# Anthranilate Phosphoribosyltransferase and a Nanobody: Reading an Interface One Substitution at a Time

Target, anthranilate phosphoribosyltransferase from Cyanophyceae: MHTQPQMHFTSLEQIIQRIFETRCITRLDQQQFMSMVRSAGAIAPQDQALINRVFDALRHGRLKVTD

Starting design, a nanobody numbered sequentially along its chain: QVQLQESGGGLVQAGGSLRLSCAASGGSLDIYIMAWFRQAPGKAREFAAGIIVVTGGTDYEDSVKGRFTISRDNAKNTMYLQMNSLKPEDTAVYYCAALVLDPDENLRDNYYKWYWGKGTQVTVSS

Backbone model:
Amino acid sequence: MHTQPQMHFTSLEQIIQRIFETRCITRLDQQQFMSMVRSAGAIAPQDQALINRVFDALRHGRLKVTD
Amino acid sequence: QVQLQESGGGLVQAGGSLRLSCAASGGSLDIYIMAWFRQAPGKAREFAAGIIVVTGGTDYEDSVKGRFTISRDNAKNTMYLQMNSLKPEDTAVYYCAALVLDPDENLRDNYYKWYWGKGTQVTVSS
């Protein structure tokens, strides 16, 4: 089975879906978030919306931070 | 609009340490990520370290992992970079950066913007 490691947006959507299904954000999730935002000025509008959902949930205490 | 002010750069011998500071001020400060980027002479600007403000989660570029530590002040939008075991290849201009939610929603395509400081020079002599 081949994975598609290129710039396919499915990986961010999958991570976000899992975060909200489990209501947990892990250390690995945070590293993956950081990896996506390292490219200053390259955040696509759909990725900005997904990032906002996670940060909004964190600010309102809707997600638990785990290791 | 966010203003970032770096300080703490300078000249240091290899093996030495420096502590950089970045103070964020101005506007509505809904900062999501703070980070240090660096640009060596003749090279592209590269990520060095970052911190997710609300969780405290950190990440580091491989070349600085174990030597650099990013942290934040408890009460303020002030970020620090402790740089230990410095090497000549760490010589660069270090830029503070913040990923901020822009309160002016007229820029609908880019609600999140990176804001940049002016940079502080770090020079590591051999």

Every structure here, and every gain, loss or neutral effect, is a computational estimate and not a laboratory measurement.

## CDR2 beside target Gln30 and Met34

What happens when the CDR2 residue Ile52 is replaced in the mutant Ile52→Pro?

Result: the modelled interaction gets weaker, so the starting design remains the incumbent. Ile52 packs on target Gln30 and Met34, which lie in helices. The mutant's Pro52 can't be placed reliably by the model, so its contacts are unknown. One plausible reason is that proline's rigid ring doesn't replace isoleucine's flexible greasy side chain.

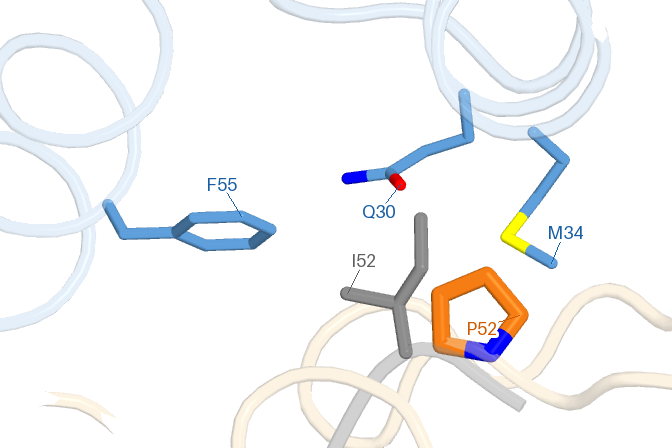
Close-up of Ile52→Pro, with the old side chain in gray, the new one in orange and target residues Gln30, Met34 and Phe55 in blue. Here and below, any dashes link polar atoms that lie close in one sampled model; the description keeps to bonds found in a majority of the models.

What if two CDR2 positions take on positive charge together, as Gly50→Arg + Thr55→Arg?

Result: this double mutant is predicted to bind more weakly, and neither substitution is kept. In the incumbent, Gly50 makes only slight contact with target Met34. Thr55 does more: it hydrogen-bonds to target Gln30 and packs on Gln30, Leu58 and Val65. Neither new arginine has a dependable modelled position, so the contacts don't explain the loss, and the pair can't show which arginine matters more.

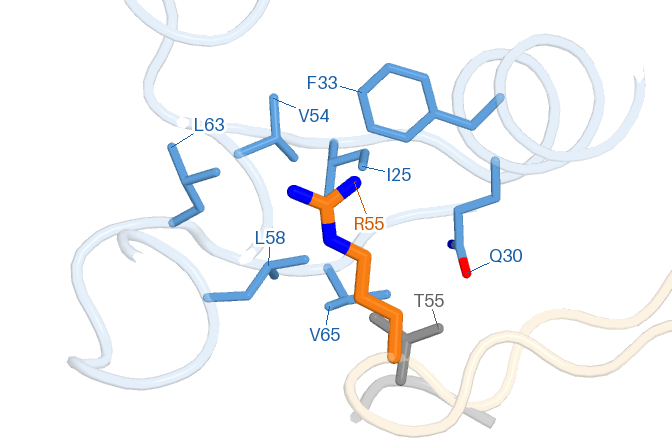
Close-up of Thr55→Arg, laid onto the earlier design's pose, with target residues Ile25, Gln30, Phe33, Val54, Leu58, Leu63 and Val65.

Can a CDR2 glycine give way to a large aromatic residue, as in Gly57→Phe?

Result: the predicted effect is positive, and large. Phe57 is carried forward in the new incumbent. Gly57 has no side chain to offer and only grazes target Gln30 and Met34. Phe57 packs on target Arg27, Gln30, Gln31 and Met34. The likely reason is simple: a broad aromatic ring covers a stretch of the target that glycine leaves almost untouched.

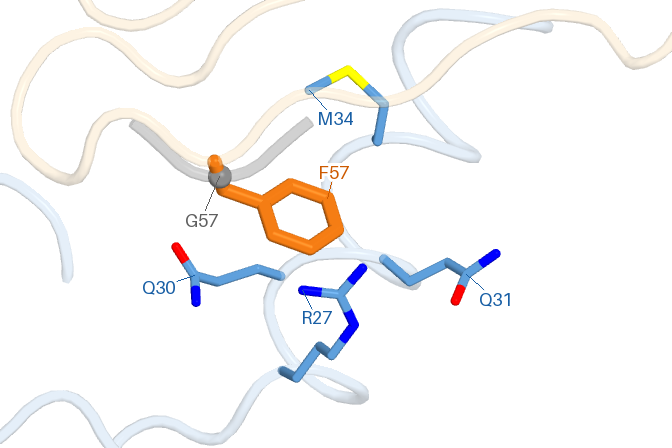
Close-up of Gly57→Phe, with target residues Arg27, Gln30, Gln31 and Met34.

## CDR3 near target Asn52 and Ala40

What do two CDR3 substitutions do together, as Leu101→Tyr + Trp114→Leu?

Result: the double mutant is predicted to bind more tightly, and both changes join the incumbent. Leu101 makes slight contact with target Asn52, whereas Tyr101 packs on it. At the other position contact shrinks: Trp114 packs on target Val37, while Leu114 only brushes Ala40. Binder Ile52 also stops packing on target Met34. The added contact at Tyr101 may help, but the two substitutions were never separated, so neither can claim the gain.

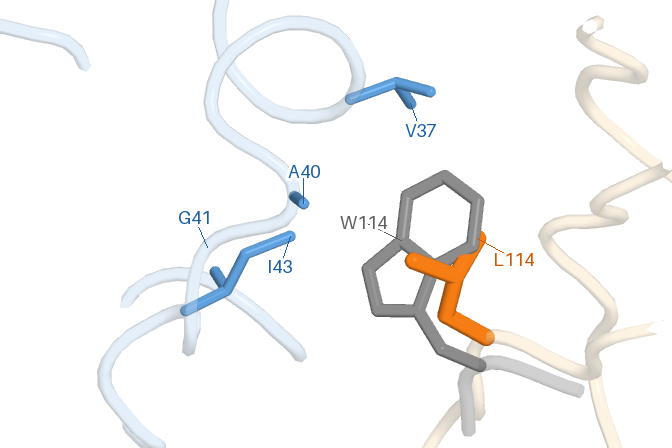
Close-up of Trp114→Leu, with target residues Val37, Ala40, Gly41 and Ile43.

## CDR2 again: positions 52 and 57

How does CDR2 respond to two polar side chains at once, in Ile52→Gln + Phe57→Asn?

Result: the modelled interaction gets much weaker, and the incumbent keeps Ile52 and Phe57. Ile52 now packs on target Gln30, and Phe57 on Arg27, Gln30, Gln31 and Met34. The model gives no trustworthy placement for either replacement. Losing two nonpolar side chains is a reasonable suspect, but this mutant can't divide the blame between them.

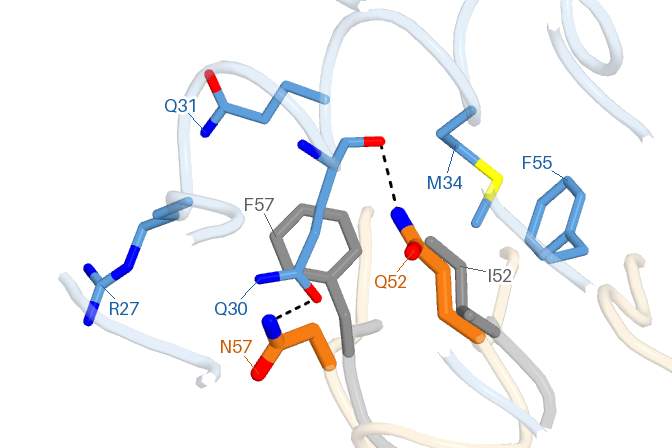
Close-up of Phe57→Asn and Ile52→Gln, with target residues Arg27, Gln30, Gln31, Met34 and Phe55.

And if only position 52 turns polar, in Ile52→Asn?

Result: the predicted effect is negative, though not among the largest, and Ile52 stays. Asn52 of the binder gains a hydrogen bond to target Gln30 and packs on target Phe55. Nearby, Val54 gains packing on Phe55 and Arg59, and Asn110 a hydrogen bond to Gln48, while Asp30 loses its packing on Arg59. Contacts alone would suggest an improvement, so they don't explain the result. Perhaps burying a polar side chain costs more than the new hydrogen bond returns.

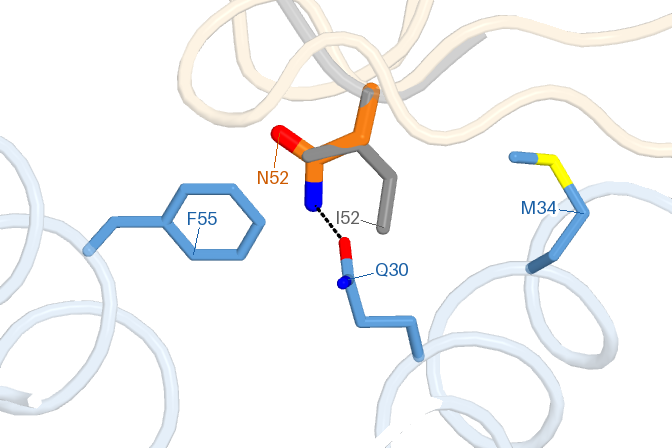
Close-up of Ile52→Asn, with target residues Gln30, Met34 and Phe55.

Is a smaller nonpolar side chain enough at position 57, as in Phe57→Val?

Result: no; this mutant is predicted to bind far more weakly, and Phe57 is retained. Val57 still packs on target Gln30 but gives up Arg27, Gln31 and Met34. Valine is nonpolar too, so the probable shortfall is size: it can't cover as much of the target as phenylalanine.

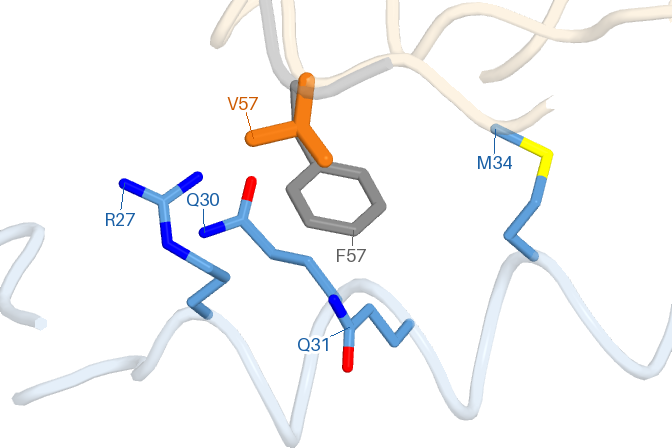
Close-up of Phe57→Val, with target residues Arg27, Gln30, Gln31 and Met34.

## CDR1 and CDR3 on the target's helices

Does a bigger nonpolar side chain suit CDR1, in Ile33→Phe?

Result: the modelled interaction becomes much weaker, leaving the incumbent unchanged. Ile33 packs on target Met34, Val37 and Phe55; Phe33 keeps only Val37. Elsewhere, binder Ile52 packs on Met34 and Tyr112 on Asn52, but the backbone of Tyr60 loses a hydrogen bond to Arg38. The larger ring seems to fit less well among these nonpolar target residues.

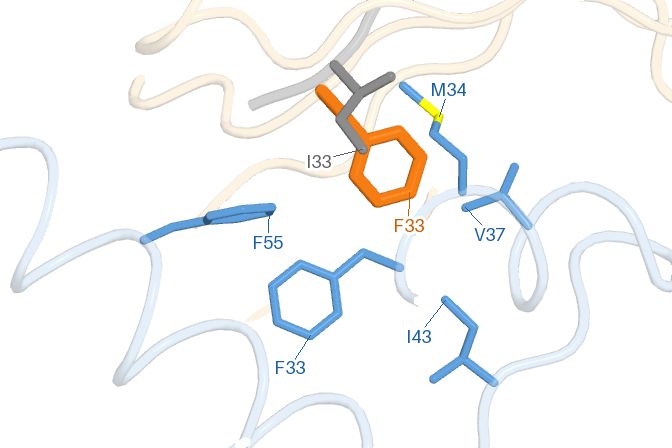
Close-up of Ile33→Phe, with target residues Phe33, Met34, Val37, Ile43 and Phe55.

In CDR3, can a positive charge stand in for an aromatic ring, in Tyr101→Lys?

Result: the predicted effect is neutral, so the incumbent keeps Tyr101. Tyr101 packs on target Asn52, while Lys101 forms a salt bridge with target Asp56. One kind of contact replaces another, and the trade appears roughly even.

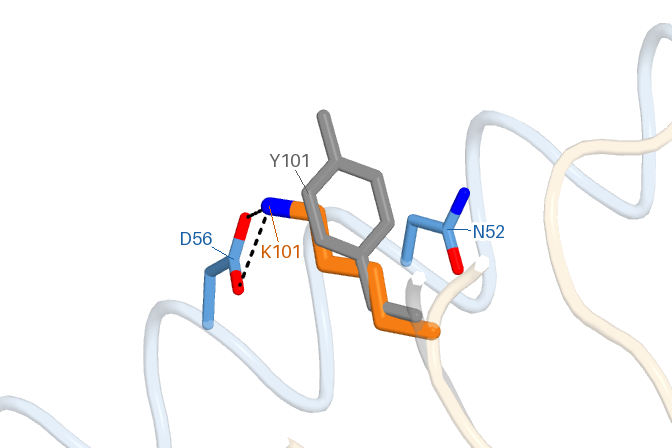
Close-up of Tyr101→Lys, with target residues Asn52 and Asp56.

What changes when a CDR3 tyrosine loses its hydroxyl, in Tyr112→Phe?

Result: the mutant is predicted to bind more tightly, and Phe112 enters the incumbent. Tyr112 packs on target Ile43 and Gln48. Phe112 keeps both, adds Ile51, and its backbone hydrogen-bonds to Gln48. Asp109 also gains packing on Pro45, and Asn110 a hydrogen bond to Gln48, while the backbone of Tyr60 loses one to Arg38. A less polar side chain probably suits the neighbouring isoleucines better.

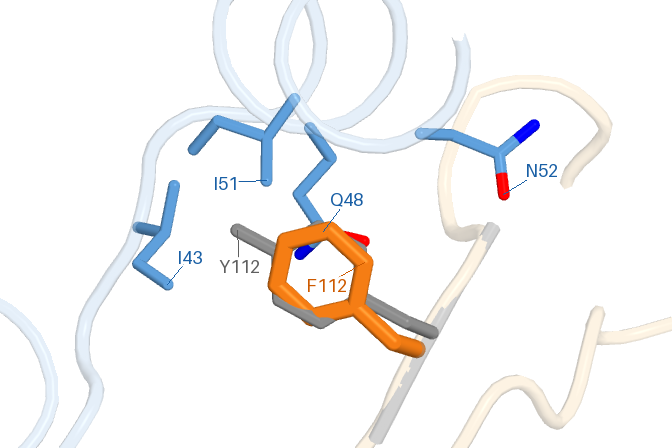
Close-up of Tyr112→Phe, with target residues Ile43, Gln48, Ile51 and Asn52.

## The CDR2 edge and the CDR3 tip

Does CDR2 need its negative charge near target Arg38, or will Asp59→Asn do?

Result: there is little predicted difference, and Asp59 remains. Both residues pack on target Met34. Asp59 forms a salt bridge with Arg38, and Asn59 makes a hydrogen bond to it instead. That polar link may be enough to make up for the lost charge.

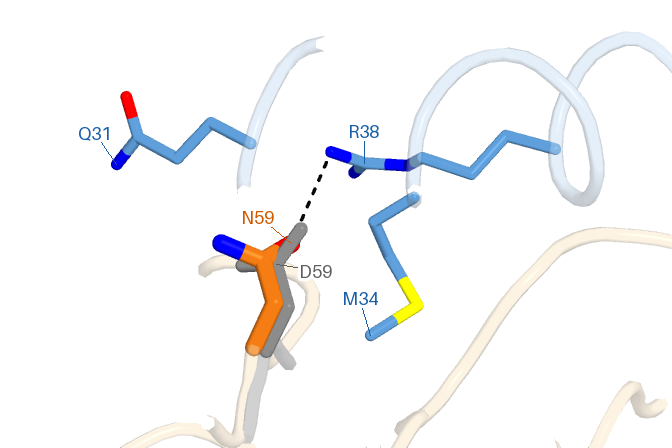
Close-up of Asp59→Asn, with target residues Gln31, Met34 and Arg38.

Can a CDR2 glycine with little contact be filled with a very large side chain, in Gly50→Trp?

Result: the predicted effect is strongly negative, and Gly50 stays. Glycine here only grazes target Met34. The modelled position of Trp50 is too uncertain to read contacts from, but lack of room for so large a side chain is a fair inference.

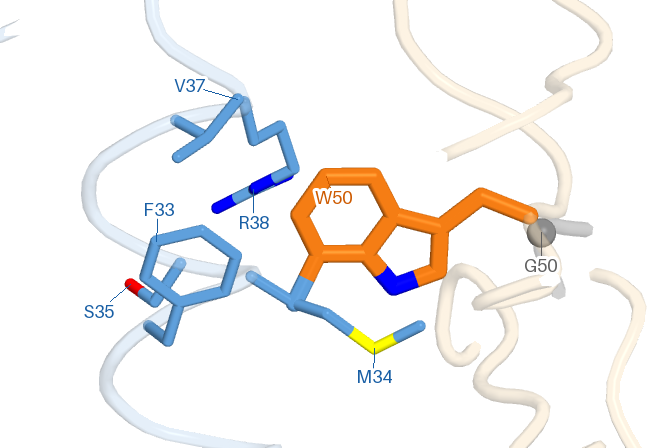
Close-up of Gly50→Trp, with target residues Phe33, Met34, Ser35, Val37 and Arg38.

At the CDR3 tip, does the charge of Asp109 matter, as tested by Asp109→Ser?

Result: the modelled interaction is about as strong as before, and the incumbent keeps Asp109. Both Asp109 and Ser109 pack on target Pro45. A proline side chain offers no charge to pair with, which may be why losing the negative charge costs little.

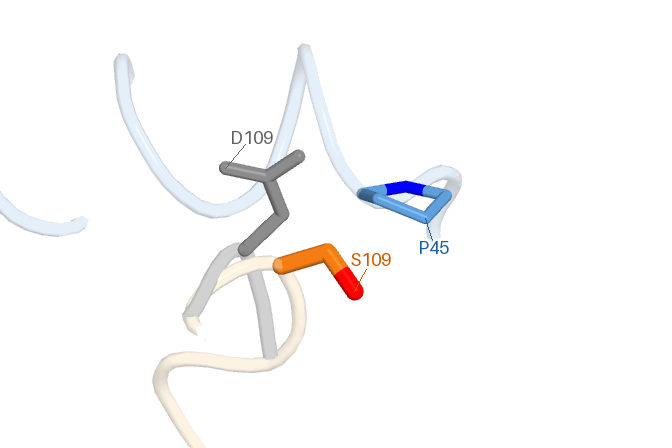
Close-up of Asp109→Ser, with target residue Pro45.

Would a large aromatic side chain improve position 52 of CDR2, in Ile52→Trp?

Result: this mutant is predicted to bind far more weakly, so Ile52 is kept. Ile52 packs on target Gln30 and Phe55. Trp52 reaches more residues: Ile25, Gln30, Phe33, Met34, Phe55 and Leu58. Meanwhile, Asp109 loses its packing on Pro45, and Asn110 its hydrogen bond to Gln48. More contact does not mean a better prediction here; the bulk of tryptophan may carry a cost that the contact list doesn't show.

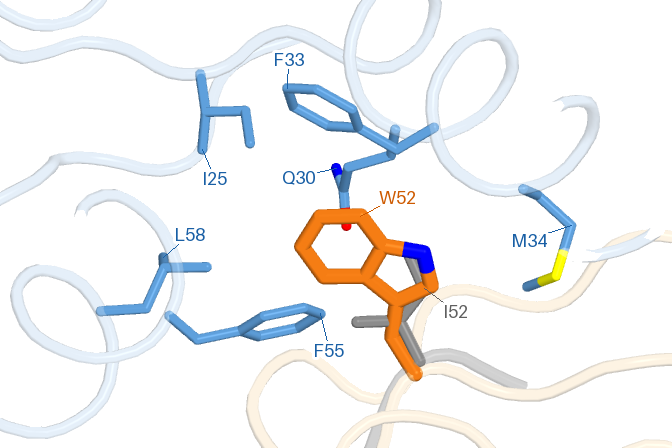
Close-up of Ile52→Trp, with target residues Ile25, Gln30, Phe33, Met34, Phe55 and Leu58.

## CDR3 beside target Gln48 and Val37

Does position 112 need an aromatic ring, or can it be aliphatic, in Phe112→Leu?

Result: the modelled interaction gets stronger, and Leu112 replaces Phe112 in the incumbent. Its backbone keeps the hydrogen bond to target Gln48, and its side chain still packs on Gln48 and Ile51, though no longer on Ile43. Binder Tyr32, Ile33 and Leu99 gain packing on target Asn52, Phe33 and Val37, respectively. Asn110 loses its hydrogen bond to Gln48, and Tyr111 its packing on Ala49 and Asn52. Perhaps the smaller nonpolar side chain lets the surroundings settle better.

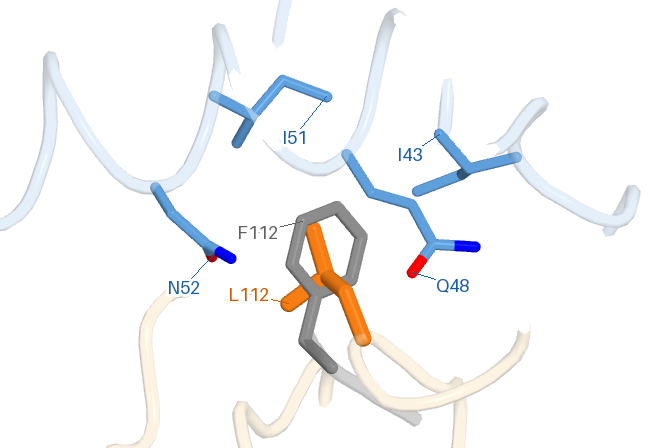
Close-up of Phe112→Leu, with target residues Ile43, Gln48, Ile51 and Asn52.

Can another CDR3 leucine become polar, in Leu99→Asn?

Result: the predicted effect is negative and large; Leu99 stays. Leu99 packs on target Val37 and Ile43, but Asn99 holds no lasting contact with the target. Ile33, Phe37 and Trp116 also lose packing on target Phe33, Arg38 and Ala40, although the backbone of Tyr60 gains a hydrogen bond to Arg38. A polar side chain is probably a poor match for valine and isoleucine.

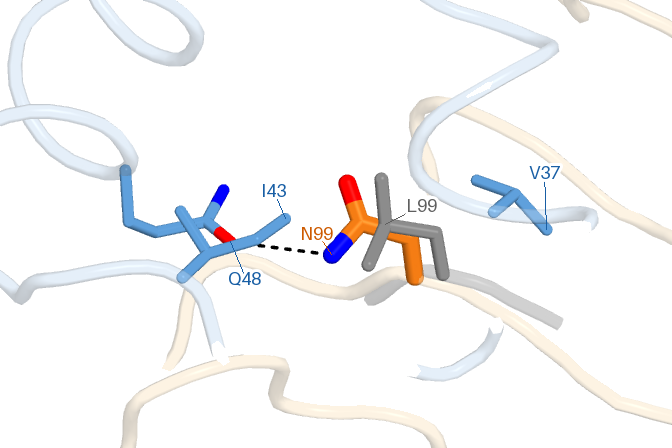
Close-up of Leu99→Asn, with target residues Val37, Ile43 and Gln48.

## The glycine at CDR2 position 50

What does arginine do at this position by itself, in Gly50→Arg?

Result: the mutant is predicted to bind much more weakly, and Gly50 is retained. Arg50 does gain contact: its side chain hydrogen-bonds to the backbone of target Met34 and packs on that residue. However, it brings a positive charge close to target Arg38, and binder Asp59 loses its salt bridge there. Ile33 and Phe47 also lose packing on Phe33 and Met34, while Ile52 gains packing on Met34. Repulsion between like charges is a likely contributor.

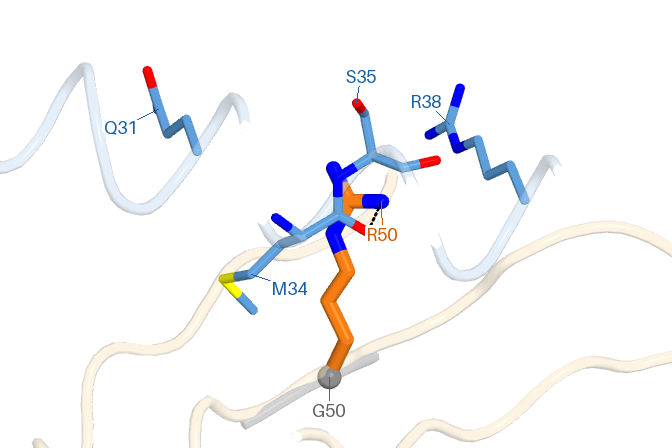
Close-up of Gly50→Arg, with target residues Gln31, Met34, Ser35 and Arg38.

## The finished design

The best design carries Gly57→Phe, Leu101→Tyr, Trp114→Leu and, after passing through phenylalanine, Tyr112→Leu. It is predicted to bind far more tightly than the starting design.

Final design: QVQLQESGGGLVQAGGSLRLSCAASGGSLDIYIMAWFRQAPGKAREFAAGIIVVTGFTDYEDSVKGRFTISRDNAKNTMYLQMNSLKPEDTAVYYCAALVYDPDENLRDNYLKLYWGKGTQVTVSS

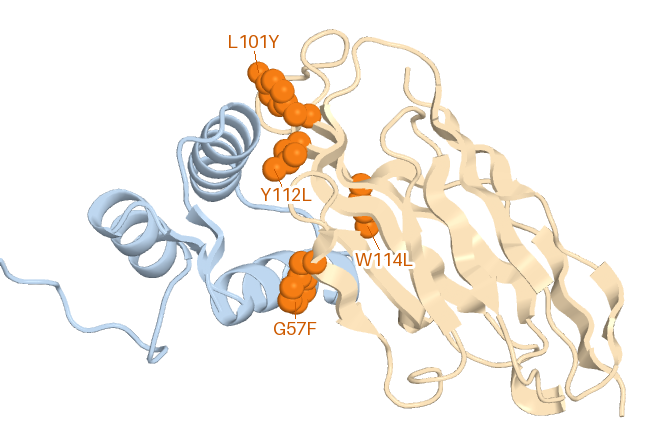
The whole final complex, with the target in pale blue, the binder in pale orange and the side chains that differ from the start as orange spheres.

## What this target wants from a binder

The predictions favor a large aromatic side chain at binder position 57, spread over target Arg27, Gln30 and Gln31. Valine falls well short there, and asparagine fared badly alongside a second change. Position 52 favors isoleucine: proline, asparagine and tryptophan all do worse, as does glutamine when paired with the change at 57. Isoleucine also beats phenylalanine at 33, and leucine beats asparagine at 99, beside target Val37 and Ile43.

At 112, nonpolar side chains are favored, with leucine ahead of phenylalanine and phenylalanine ahead of tyrosine. Position 50 is best left as glycine, since both tryptophan and arginine are costly. Near target Arg38, avoid adding positive charge; aspartate and asparagine serve about equally at 59.

Some positions are more forgiving. Tyrosine and lysine are nearly equal at 101, as are aspartate and serine at 109. The benefit of Tyr101 with Leu114 belongs to the pair, and the effect of arginine at 55 remains unresolved. The broadest lesson is to match size and polarity to the local surface, because extra contacts alone don't guarantee a better prediction.